User: The target is a putative methyltransferase from a viral metagenome.

Target sequence: MKLHIGPGTNYLPGWTNVDVFSNIKADLYSSALALPYDRESFDIVYASHVLEHFTRHFVMAALTHWRDLLKPGGVLRLAVPSFEAICKYYTETHDLPGVMGLLHGGQDSFFNTHQVSFDEFTLTKALEQVGFMKVRPWDWHKTDHADYDDYSQAYLPHLKKDTGLLMSLNLEAIK

Starting minibinder sequence: MKKEDIIELMMRLGRRAAKLSKDGNKDIIESYDRIYFLASELLDAYDDGEDDEDLEDDFIEQADKFIRKLKRAARRNRQ

Reply: The structures and the changes in binding all come from a computational model, and none is measured.

User: What happens with methionine in place of the binder's Ala18, which rests against target Pro36?

Reply: The substitution is computed to be unfavorable. The mutant has no reliably predicted binding position, so its contacts are unknown, but methionine may be too long for this spot on the first helix.

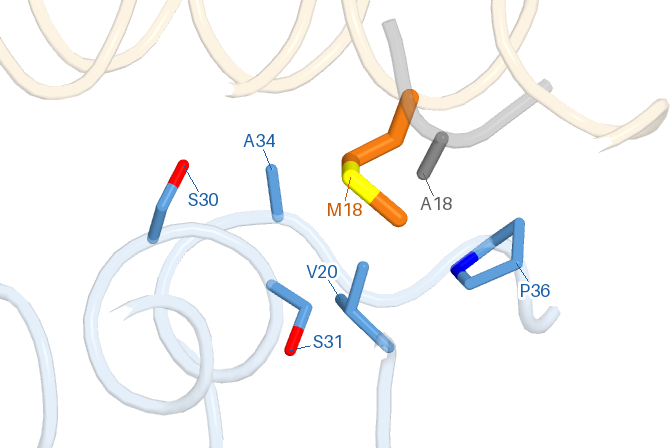
Methionine (orange) in place of Ala18 (gray), with target residues including Ala34 and Pro36 in blue. The close-ups each come from a single predicted structure, whose polar contacts are dashed; only those that persist from model to model count as bonds in the text.

User: Binder Met11 touches target Leu33 and Ala61, while binder Tyr36 touches target Leu33 and Phe58 and hydrogen-bonds to the Thr55 backbone. What about leucine in place of Met11 and serine in place of Tyr36?

Reply: Together they are computed to be unfavorable, and the model cannot place the mutant with confidence. Losing the aromatic ring could remove useful packing, though either substitution may be responsible.

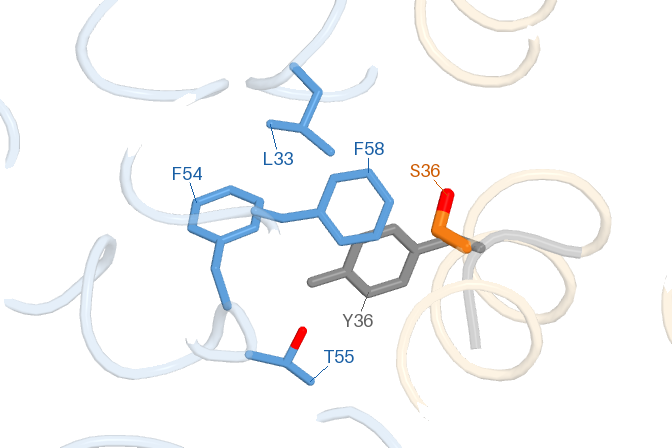
Serine in place of Tyr36, with target Leu33, Phe54, Thr55 and Phe58.

User: And lysine in place of Ala18, the binder's contact with target Pro36?

Reply: Lysine is computed to be unfavorable too, with no dependable bound arrangement. Like methionine it is long, which suggests that room here is limited.

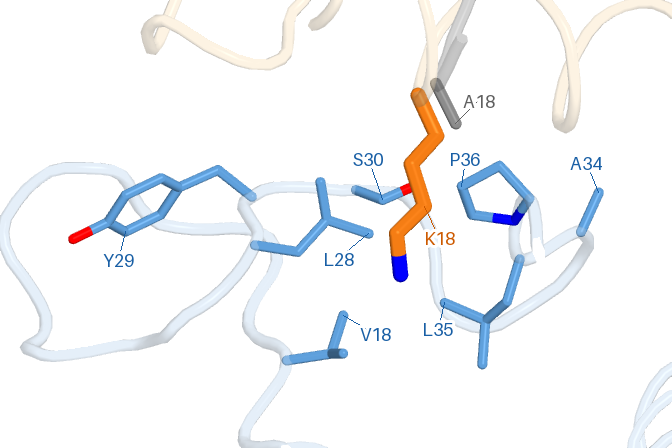
Lysine in place of Ala18, overlaid on the parent's pose, with target residues including Ser30, Ala34 and Pro36.

User: Tyr32, on the binder's second helix, lies against target Ser31. How does lysine in place of Tyr32 fare?

Reply: This mutant is computed to be unfavorable. Its placement is uncertain, but a flat ring may cover that surface better than a flexible, charged chain.

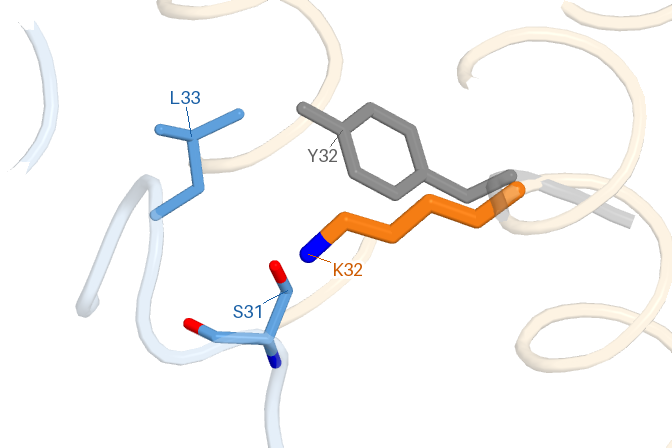
Lysine in place of Tyr32, overlaid on the parent's pose, with target Ser31 and Leu33.

User: What about threonine in place of Gly14, which grazes target Ala34, plus tryptophan in place of Tyr36, which meets target Leu33, Thr55 and Phe58?

Reply: The pair is computed to be unfavorable, so the starting design remains the parent sequence. No trustworthy complex emerges. Both substitutions add bulk, and crowding at either site is plausible.

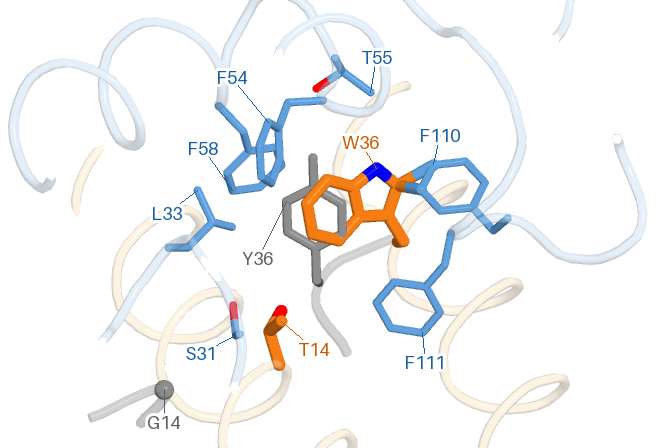
Tryptophan in place of Tyr36 and threonine in place of Gly14, with target residues including Ser31, Leu33 and Phe58.

User: Binder Ser40 touches target Thr55 and hydrogen-bonds to it. What does asparagine in place of Ser40 do?

Reply: It is computed to be strongly favorable, and this mutant becomes the parent sequence. Asn40 keeps both interactions with target Thr55 and also reaches Phe58. Binder Tyr36 and Asp44 lose hydrogen bonds to the target backbone at Thr55 and His57, respectively. The longer amide probably more than compensates by adding packing while remaining a polar partner.

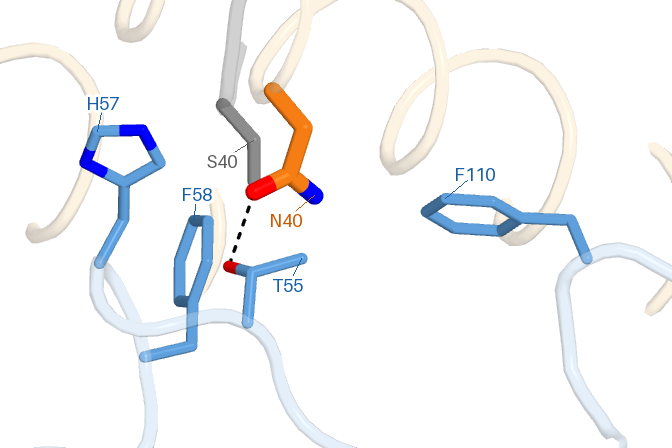
Asparagine in place of Ser40, with target Thr55, His57, Phe58 and Phe110.

User: Binder Asp47 forms a salt bridge with target Arg56. What about serine in place of Asp47?

Reply: The change is computed to be about neutral and is not kept. Serine only brushes target Arg56 and His57, so the salt bridge seems to add little, perhaps because water competes for the charges.

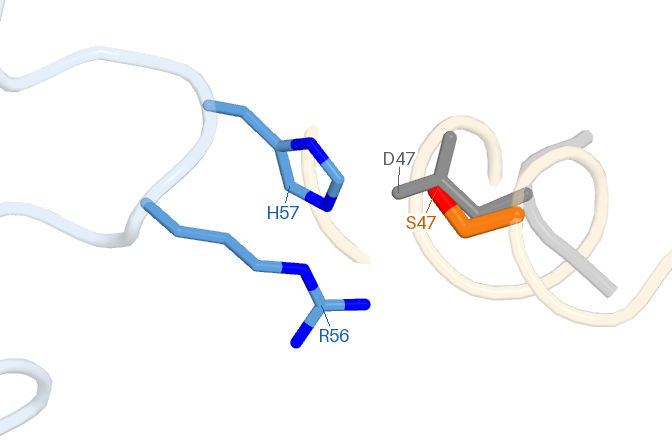
Serine in place of Asp47, with target Arg56 and His57.

User: And histidine in place of Met11, which now contacts target Leu33, Ala61 and His65?

Reply: Computed binding is essentially unchanged, and the parent sequence keeps methionine. Histidine still touches target His65 and hydrogen-bonds to the Leu33 backbone, while binder Arg15 gains a hydrogen bond to the backbone of target Tyr37. These polar contacts may offset the lost nonpolar packing.

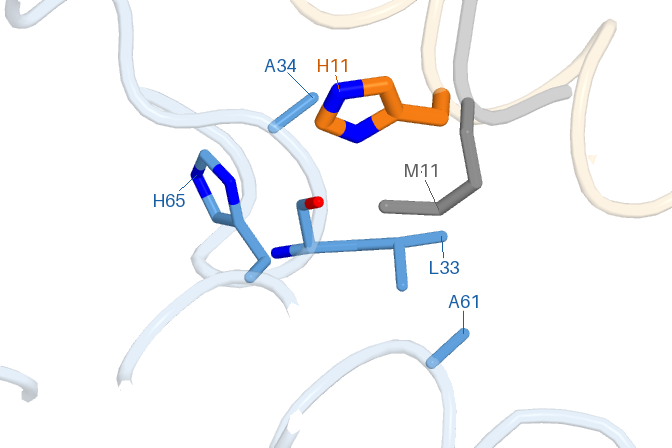
Histidine in place of Met11, with target Leu33, Ala34, Ala61 and His65.

User: What comes of isoleucine in place of Ala18, beside target Pro36, together with proline in place of Asp47, the partner of target Arg56?

Reply: That combination is computed to be strongly unfavorable, and its binding position is unresolved. Branched isoleucine may crowd the target and proline may distort the second helix, but their effects cannot be separated.

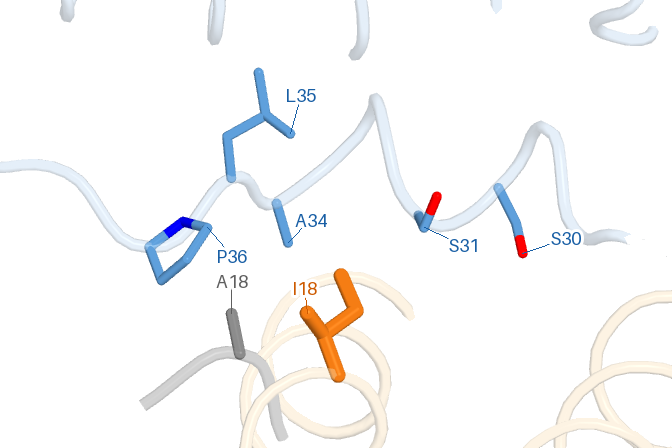
Isoleucine in place of Ala18, with target residues including Ser30, Ala34 and Pro36.

User: Binder Asn40 hydrogen-bonds to target Thr55 and sits against it and Phe58. What about leucine in place of Asn40?

Reply: Leucine is computed to be strongly unfavorable, with no convincing docked structure. It is close to asparagine in size, but its side chain cannot hydrogen-bond. Serine and asparagine both can, so target Thr55 likely needs a polar partner.

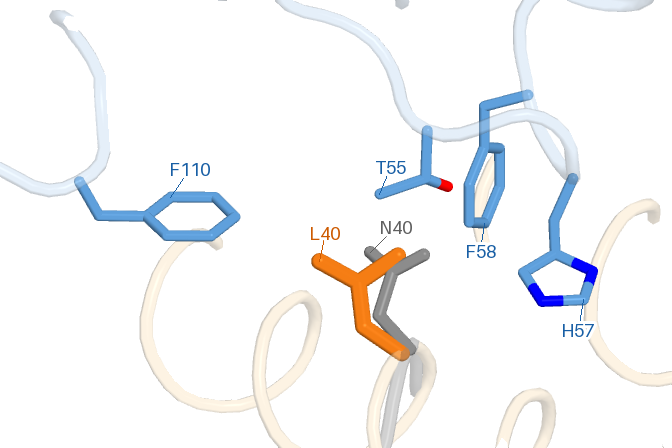
Leucine in place of Asn40, with target Thr55, His57, Phe58 and Phe110.

User: Binder Asp33 touches target Phe111, and binder Asp51, in a loop, has no lasting target contact. How about leucine in place of Asp33 and glutamate in place of Asp51?

Reply: This mutant is computed to be favorable, and both substitutions enter the parent sequence. Binder Leu33 contacts target Val20 as well as Phe111, and binder Tyr36 regains its hydrogen bond to the target's Thr55 backbone. Glu51 makes no steady contact, so a better match to the nonpolar patch is the likelier cause, though neither substitution is tested alone.

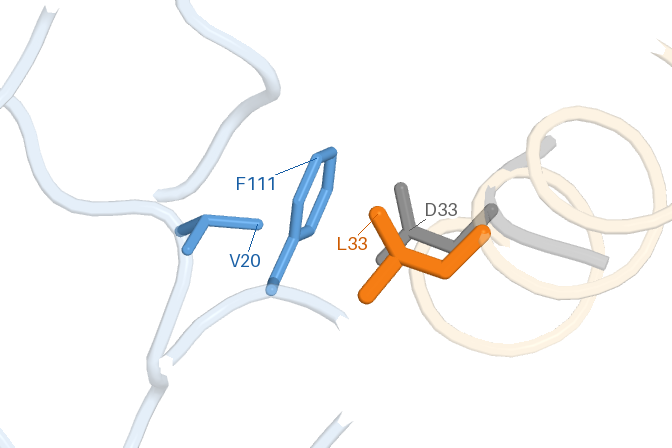
Leucine in place of Asp33, with target Val20 and Phe111.

User: What about valine in place of the binder's Leu33, which touches target Val20 and Phe111?

Reply: Valine is computed to be unfavorable, so leucine stays. It keeps target Phe111 but misses Val20, and binder Tyr36 loses its own contact with Phe111. The shorter side chain apparently cannot span the patch.

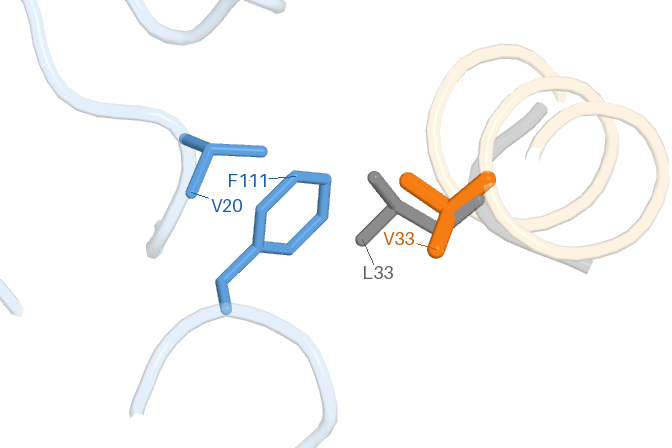
Valine in place of binder Leu33, with target Val20 and Phe111.

User: Binder Gly14 makes only glancing contact with target Ala34. What does serine in place of Gly14 give?

Reply: It is computed to be favorable and joins the parent sequence. Ser14 nestles against target Ala34 and hydrogen-bonds to the backbone there and at Ser31. Binder Met11, Ala18 and Lys19 gain contacts with target Ala34, Ser30 and Pro36, respectively, while Met11 leaves target Ala61 and Tyr36 leaves target Leu33. The small hydroxyl probably anchors the first helix to this target loop.

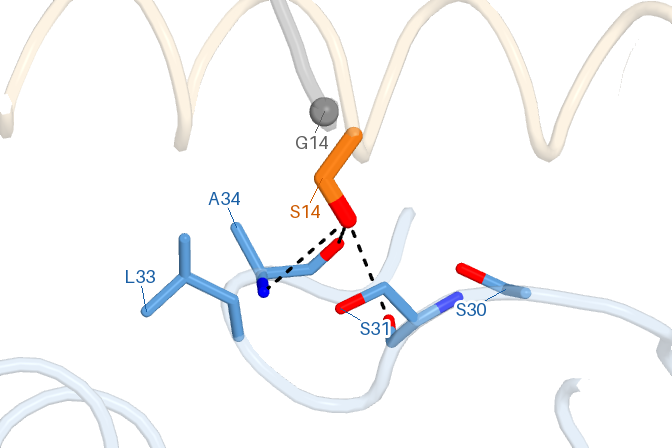
Serine in place of Gly14, with target Ser30, Ser31, Leu33 and Ala34.

User: And glutamine in place of Lys22, a binder loop residue that skims target Tyr29?

Reply: The effect is computed to be roughly neutral, and lysine stays. Glutamine scarcely reaches target Leu28, and binder Lys26 picks up a contact with target Ser22. The position seems too peripheral to matter much.

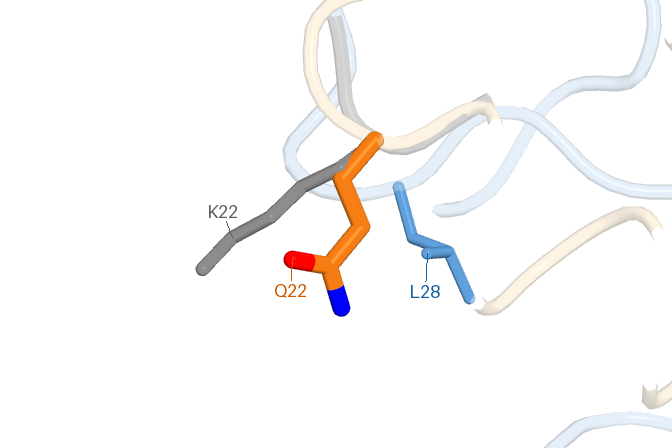
Glutamine in place of Lys22, with target Leu28.

User: Binder Ser14 bonds to the target backbone at Ser31 and Ala34, while binder Asp27 has no stable target contact. What about leucine in place of Ser14 and alanine in place of Asp27?

Reply: The two are computed to be strongly unfavorable, and neither is kept. Leu14 touches target Leu33 and Ala34 but makes neither hydrogen bond. Binder Met11 regains target Ala61, yet it and Arg15 lose target Ala34, and binder Ala18 loses target Ser30. Leucine probably pushes the helix off the loop, although Ala27 may contribute to the result.

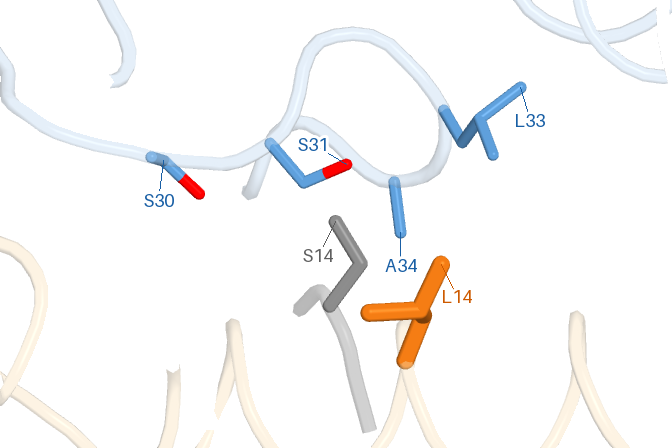
Leucine in place of Ser14, with target Ser30, Ser31, Leu33 and Ala34.

User: Which design comes out best overall?

Reply: It is the one carrying Ser14, Leu33, Asn40 and Glu51, computed to be far more favorable than the start, with a confidently predicted interface.

Final sequence: MKKEDIIELMMRLSRRAAKLSKDGNKDIIESYLRIYFLANELLDAYDDGEEDEDLEDDFIEQADKFIRKLKRAARRNRQ

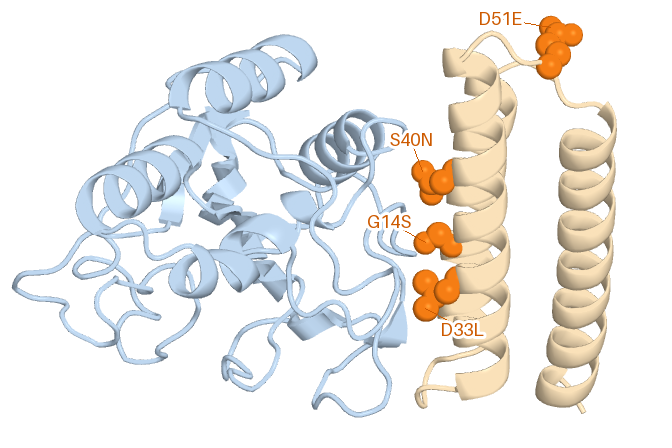
The final complex, with the target pale blue, the binder pale orange and the side chains that differ from the start as orange spheres.

User: What does this target want from a binder?

Reply: The predictions favor asparagine at binder position 40, bonding to target Thr55 while reaching Phe58, and serine at 14, bonding to the target backbone at Ser31 and Ala34. At 33 they favor a nonpolar side chain long enough to meet target Val20 and Phe111.

Around these, the modelled interface is largely nonpolar. Binder Ile7, Met10, Tyr36 and Leu43 surround target Phe58, and binder Tyr36 and Phe37 cover target Phe110. Binder Asp44 pairs with target Arg56 and His57, though its value is untested.

The predictions also favor keeping alanine at 18, tyrosine at 32 and, less certainly, tyrosine at 36, while positions 11, 22 and 47 each tolerate a polar replacement. They argue against long side chains at 18 and loss of the hydrogen bond at 40, and, from paired substitutions only, against bulk at 14 and proline in the second helix.